Interviewer: What is the target?

Designer: A polyketide cyclase/dehydrase from Micrococcales, possibly just one domain of it. The site is a largely hydrophobic helical surface, bordered by loops, strands and a few positive charges.

Interviewer: The target sequence is: MTGGGHSAEDADRPAVPRVVRRRVVEAGVDDVWALVGNLREHERLIPLTKIAAPDRTVRAGDRVVAVSARFVVDRMSVLAVRETQRGARWAELEKTGPLLAGRAHVAVRPCGPRSTLVVWAEDVTFAPLAGSVAGRLADAVQDIVLTAMCDLALARLARLV

The starting design, a 67-residue minibinder, is: MKIELTKDDKEFLKLVIKALERYFEKVEKMLKSKAFSENEKKELKIFRDFFKKFYKNAKKDLEKFEN

In silico complex, binder last:
Amino acid sequence: MTGGGHSAEDADRPAVPRVVRRRVVEAGVDDVWALVGNLREHERLIPLTKIAAPDRTVRAGDRVVAVSARFVVDRMSVLAVRETQRGARWAELEKTGPLLAGRAHVAVRPCGPRSTLVVWAEDVTFAPLAGSVAGRLADAVQDIVLTAMCDLALARLARLV
Amino acid sequence: MKIELTKDDKEFLKLVIKALERYFEKVEKMLKSKAFSENEKKELKIFRDFFKKFYKNAKKDLEKFEN
Repeated sequence: MTGGGHSAEDADRPAVPRVVRRRVVEAGVDDVWALVGNLREHERLIPLTKIAAPDRTVRAGDRVVAVSARFVVDRMSVLAVRETQRGARWAELEKTGPLLAGRAHVAVRPCGPRSTLVVWAEDVTFAPLAGSVAGRLADAVQDIVLTAMCDLALARLARLV
Repeated sequence: MKIELTKDDKEFLKLVIKALERYFEKVEKMLKSKAFSENEKKELKIFRDFFKKFYKNAKKDLEKFEN
């Protein structure tokens, strides 16, 4: 009698991002993705921010630079873009600059005939102080700011569609 | 070109300023405490110096648009 003698690793479960914000917007998923899935259009959503990115639907490998009110230069690469046959779409980005480390993603999912769930997640730490008491303080400030930023961006998105 | 902070932008800046003020007070108390090592205090000074630049810019932007 054999007991199935291989093991699996369950230690690789995804961590919950530090900041996750959600909003249902009153538009079809294609119209919402035209804004959310075009990273240049995020300039219209994110407060006090200028963005250099391709002005088209995002693709894996795209490079993005955001400059927020002269506060932060934030360099990113798009790691993945996915779309399901049911119309859900998402893009995952990785911070590549030396100040910010982590990942961000945006996602849209149809949730009714003319309604779309939008998810915006930021899982970001202040890299120069990583692992320190000061770093934990910096991360706490960033969480507050990113929560407010994401909520405002989602509110602006809801008005533009 | 005119400067066009919206009401939303102003409320965002006020939130950022208030958060930073709270954490600067905490950092200044920690810098005076003997509970933290000299290396930890060096790191707290990095926090202070980096974020104080953002704080000053945010206050200038808010004051410019409140007039």

How much of what follows is measured?

Designer: Nothing: every structure and binding effect is a computer prediction. The binder lays two helices across the site, and each mutant is built from and compared with the running best, initially the starting design.

Interviewer: In the binder's first helix, Lys26 grazes target Leu137 and Met30 rests against it. Do K26L and M30F together make the binder stickier?

Designer: No, it is predicted to be far less sticky. Both new side chains keep similar contacts, while binder Ala19 loses target Ile144. Extra bulk may shift the helix, but neither replacement can be singled out.

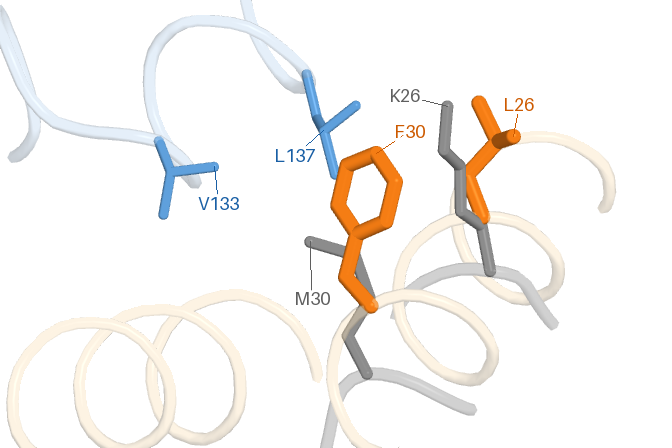
K26L and M30F near target Val133 and Leu137, with old side chains gray, new ones orange and target residues blue. Here and below, any dashes link polar atoms that lie close in one sampled model; some don't hold up in repeat predictions, and the text doesn't count them.

Interviewer: In the second helix, Ile46 touches target Leu129, and Phe50 touches target Leu99 and Phe126. Do I46Y and F50M hurt binding?

Designer: Yes, they hurt predicted binding. Tyr46 finds no stable partner and Met50 only brushes the old pair, so this nonpolar patch probably ends up less well covered.

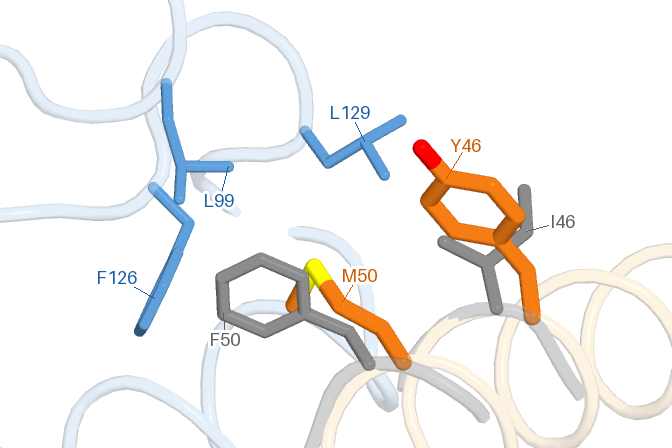
I46Y and F50M with target Leu99, Phe126 and Leu129.

Interviewer: Binder Glu43 also lies against target Leu129. How would you characterise the impact of E43A, paired with F50S, on the bound state?

Designer: The modelled bound state is greatly destabilised. Ala43 skims target Leu129 and Ala134, and Ser50 hardly reaches target Phe126. Both are probably too short to replace the lost packing.

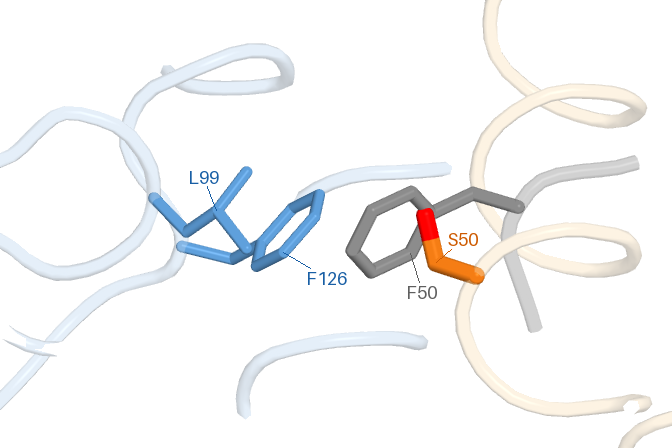
F50S beside target Leu99 and Phe126.

Interviewer: Binder Asp8 touches target Leu152 and forms a salt bridge with target Arg159, while binder Phe51 meets target Phe126 and Ala138. How do D8Y and F51L alter recognition?

Designer: Predicted recognition worsens sharply, and no reliable binding arrangement emerges. Losing a charge pair, an aromatic ring or both could be responsible.

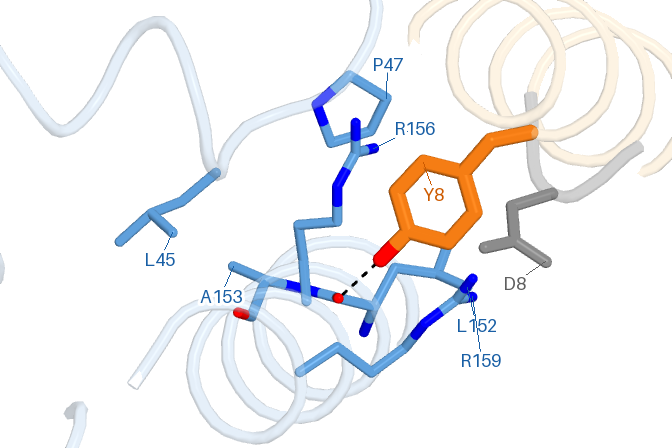
D8Y near target Leu152, Arg156 and Arg159.

Interviewer: Val16, in the first helix, sits against target Val145. Does binding survive V16L intact?

Designer: No, it is predicted to weaken. Although larger, leucine only grazes target Val145, which suggests that valine's compact shape fits this spot better.

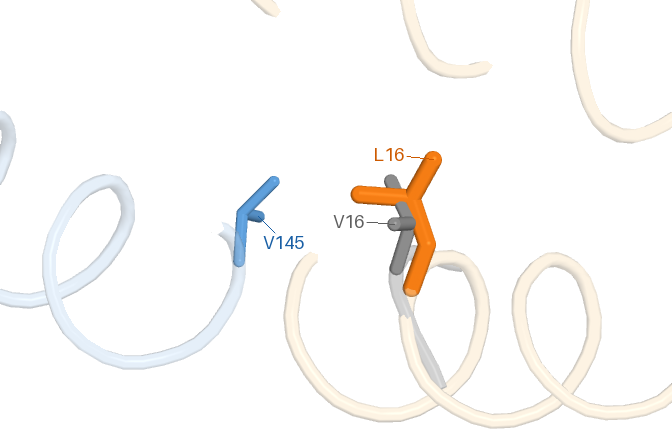
V16L opposite target Val145.

Interviewer: Does V16F, at that same position, make the binder stickier alongside D61G? Binder Asp61 forms a salt bridge with target Arg70.

Designer: No, it is expected to be much less sticky, with no dependable placement on the target. The ring may crowd the interface, while glycine removes the charge and tends to loosen helices. Their effects can't be separated.

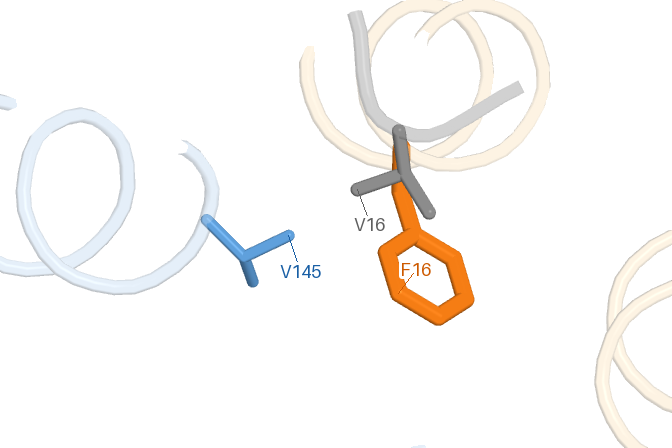
V16F opposite target Val145.

Interviewer: In the second helix, Leu44 contacts target Ala134 and Phe54 contacts target Phe71. Do L44V and F54L hurt?

Designer: Yes, predicted binding suffers badly. Both smaller residues keep their partners, but the first helix loses contacts with target Leu137, Ala140 and Ile144 while others form at target Val133. The binder may be settling differently.

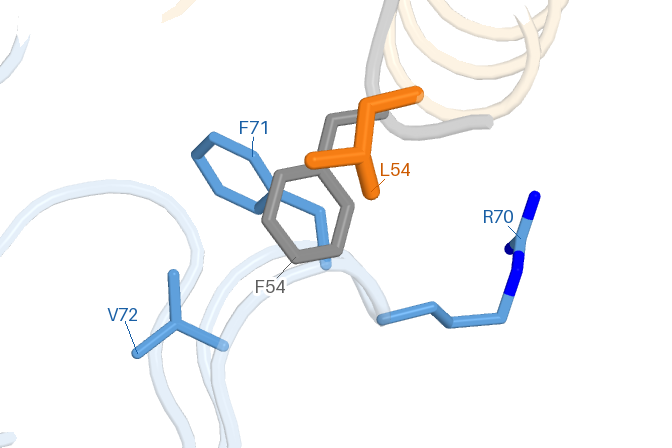
F54L beside target Arg70, Phe71 and Val72.

Interviewer: What happens to the bound state when F54L comes with I46A, replacing the isoleucine that touches target Leu129?

Designer: It is destabilised in the prediction. Leu54 still meets target Phe71, but Ala46 has no lasting contact. Less nonpolar surface is a plausible cause, though F54L never appears alone.

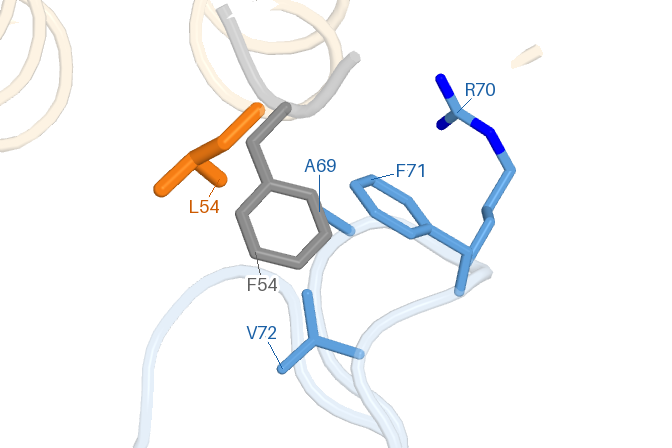
F54L with target Ala69, Arg70, Phe71 and Val72.

Interviewer: Ala58, further along that helix, has no consistent target contact. How does A58I alter recognition?

Designer: Predicted recognition is essentially unchanged. Ile58 brushes target Ala69, and binder Asn57 gains a hydrogen bond to that residue's backbone. These peripheral additions seem to count for little, and the starting design remains the running best.

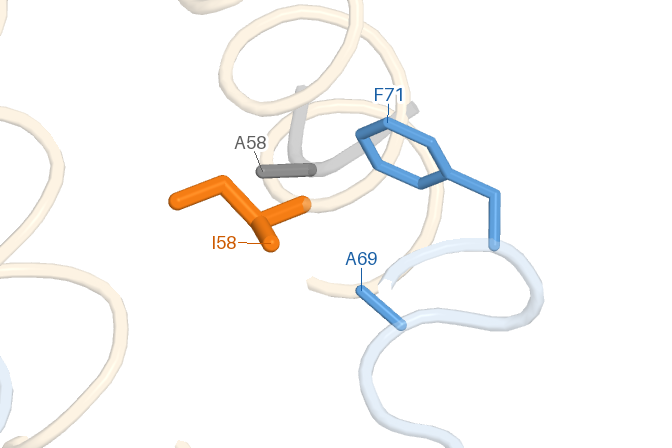
A58I near target Ala69 and Phe71.

Interviewer: Binder Leu13 rests on target Leu48, and binder Phe50 covers target Leu99 and Phe126. Does binding survive L13K with F50P?

Designer: No, it is predicted to weaken drastically, leaving the binder's position uncertain. Lysine brings charge to a greasy contact and proline disrupts helices, so either could be the cause.

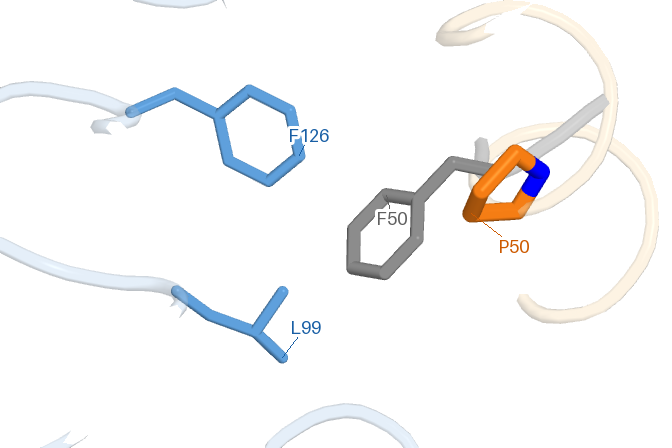
F50P, laid onto the earlier design's pose, beside target Leu99 and Phe126.

Interviewer: Back to binder Glu43, against target Leu129. Does E43I alone make the binder stickier?

Designer: No, the prediction is far less sticky, with no trustworthy docking. A hydrophobic neighbour doesn't guarantee that a hydrophobic replacement fits. Glutamate's flexible stem may pack while its charge stays in water, though the contacts don't establish that.

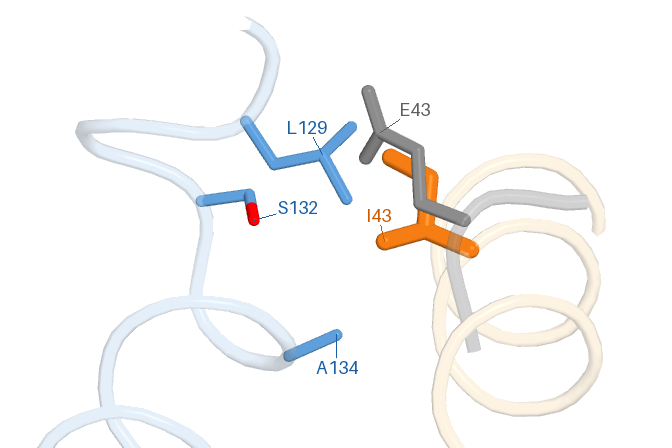
E43I near target Leu129, Ser132 and Ala134.

Interviewer: Binder Leu20 lightly touches target Val141. Does L20N combined with E43I hurt binding?

Designer: Yes, severely in the prediction, again without a credible arrangement. Since E43I does that alone, we learn only that the polar Asn20 fails to rescue it.

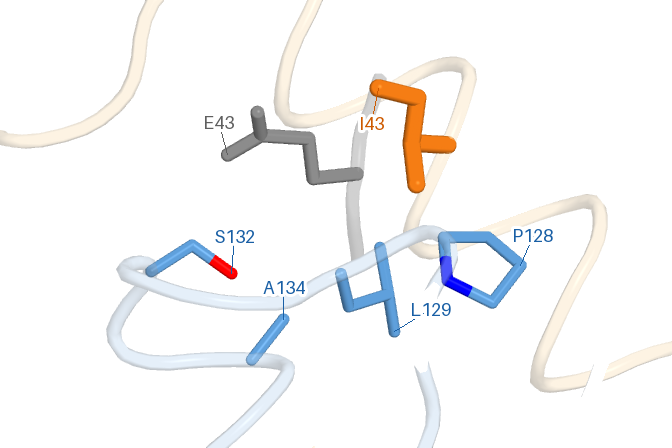
E43I with target Pro128, Leu129, Ser132 and Ala134.

Interviewer: Asp9, early in the first helix, touches target Leu48 and forms a salt bridge with target Arg156. What is the impact of D9T on the bound state?

Designer: The computed bound state is stabilised, and this mutant becomes the running best. Thr9 keeps the Leu48 contact and hydrogen-bonds to Arg156. Binder Met1 and Ile3 also gain contacts with target Lys50 and Leu48, respectively. Threonine's methyl and hydroxyl probably suit a spot between a nonpolar residue and a charged one.

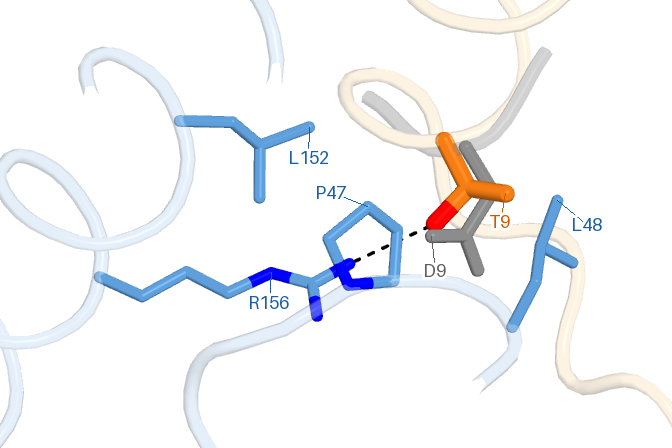
D9T among target Pro47, Leu48, Leu152 and Arg156.

Interviewer: With Thr9 carried forward, how does N57Q alter recognition? Binder Asn57 only skims target Ala69, Arg70 and Phe71.

Designer: Recognition is predicted to stay about the same. The longer glutamine settles against target Arg70 and Phe71, but first-helix contacts with target Ala140 and Ile144 disappear, perhaps offsetting the gain. It isn't kept here.

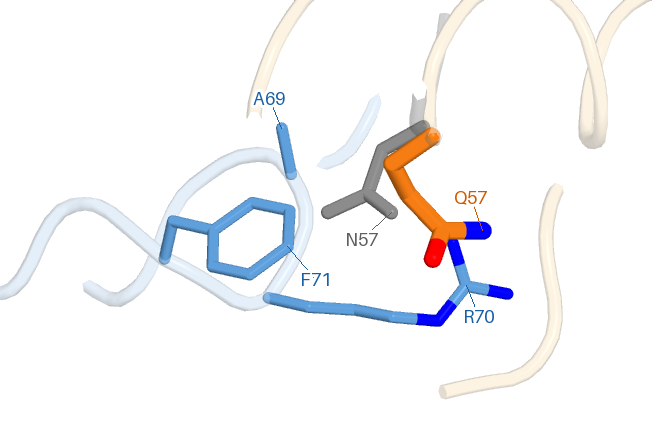
N57Q beside target Ala69, Arg70 and Phe71.

Interviewer: Does binding survive N57R at that position, together with V16L opposite target Val145?

Designer: No, modelled binding weakens. Leu16 again hardly meets target Val145, and Arg57 lies against target Arg70, bringing like charges close. Repulsion may contribute, but V16L was already unfavourable alone in the starting design.

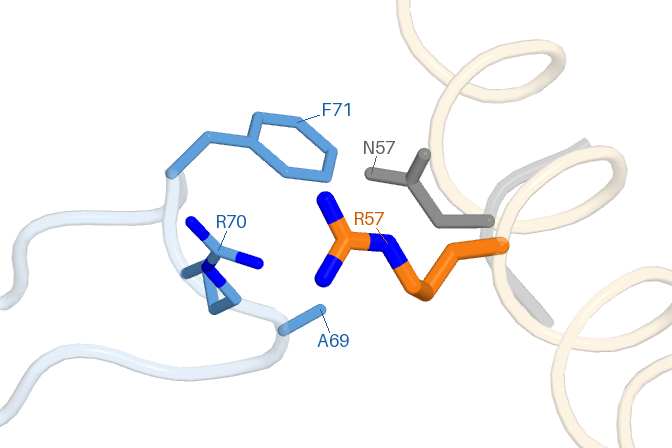
N57R beside target Ala69, Arg70 and Phe71.

Interviewer: Phe36, in the loop between the binder's helices, grazes target Val133. Does F36Y make the binder stickier?

Designer: No, it is predicted to be about equally sticky. Tyrosine makes the same faint contact, so its hydroxyl apparently adds little. The running best stands.

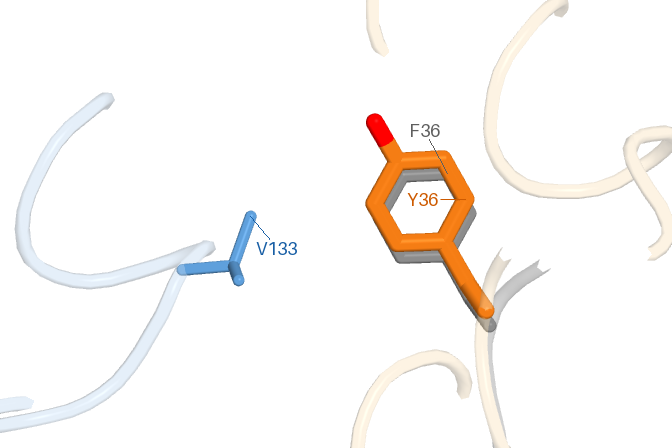
F36Y near target Val133.

Interviewer: In the running best, Lys26 lies against target Leu137. Does K26R hurt?

Designer: No, predicted binding is essentially unchanged, and lysine stays. Arginine keeps the contact, probably because both offer a long hydrocarbon stem with a charged tip.

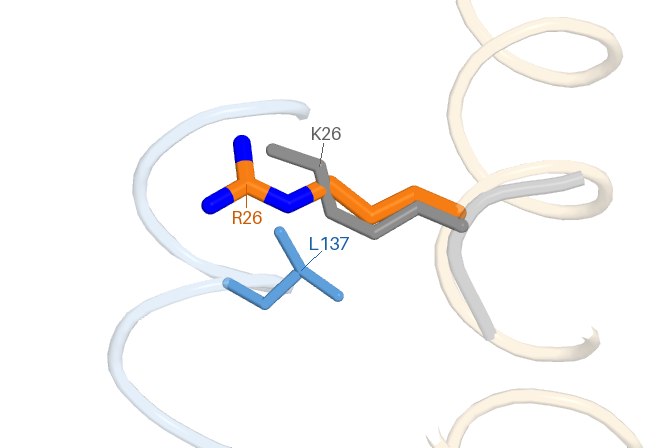
K26R against target Leu137.

Interviewer: Binder Ile46 touches target Leu129, and binder Asn57 skims target Ala69, Arg70 and Phe71. How do I46F and N57Q affect the bound state?

Designer: It is predicted to be stabilised, making this the running best. Phe46 spans target Pro128 and Leu129, and Gln57 lies against target Arg70 and Phe71. Binder Phe47 gains contacts, although the first helix loses some. N57Q alone made little difference, which points to the new ring or to the combination. Tyrosine at 46 found no stable contact, but it came with F50M, so its hydroxyl isn't necessarily to blame.

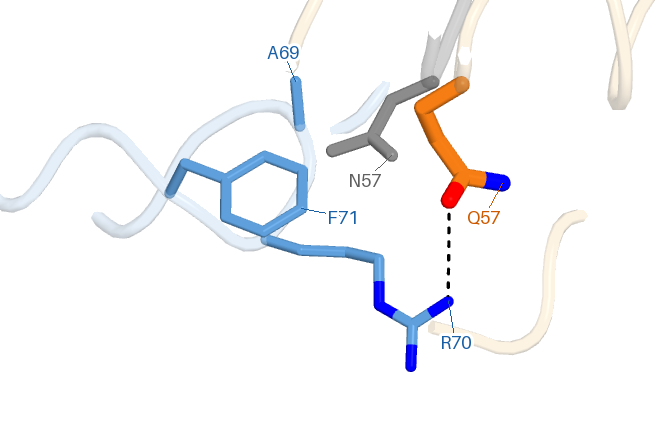
N57Q, from the mutant also carrying I46F, with target Ala69, Arg70 and Phe71.

Interviewer: Which design comes out best overall?

Designer: That one, carrying D9T, I46F and N57Q. It is predicted to bind far better than the start, with a confidently modelled interface.

Its sequence is: MKIELTKDTKEFLKLVIKALERYFEKVEKMLKSKAFSENEKKELKFFRDFFKKFYKQAKKDLEKFEN

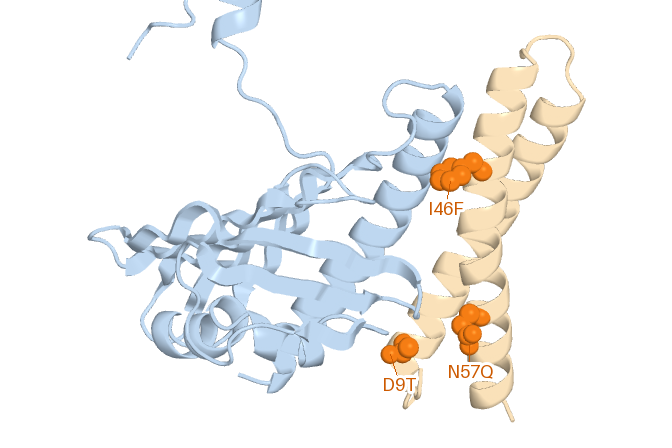
The final complex, with the target pale blue, the binder pale orange and side chains that differ from the start as orange spheres.

Interviewer: So what does this target want from a binder?

Designer: The predictions favour a broad hydrophobic face with polar edges. On the binder's first helix, Phe12 reaches from target Pro47 and Leu48 to Met149 and Leu152, Leu13 covers target Leu48, compact Val16 fits target Val145, and Tyr23 meets target Leu137 and Val141. At the charged end, they favour threonine at 9, with Asp8 pairing with target Arg156 and Arg159.

On the second helix, they favour phenylalanines at 46, 47, 50 and 51 around target Phe126 and its neighbouring loop, with Glu43 beside target Leu129. Binder Phe54 and neutral Gln57 cover the target stretch from Ala69 to Val72. Some of these roles rest on contacts alone, since binder Phe12, Tyr23 and Phe47 are never replaced.

The clearest things to avoid are leucine at 16 and isoleucine at 43. Paired replacements also argue, less directly, against shrinking the aromatic residues, putting proline or glycine in the helices, and placing positive charge against target Leu48 or Arg70.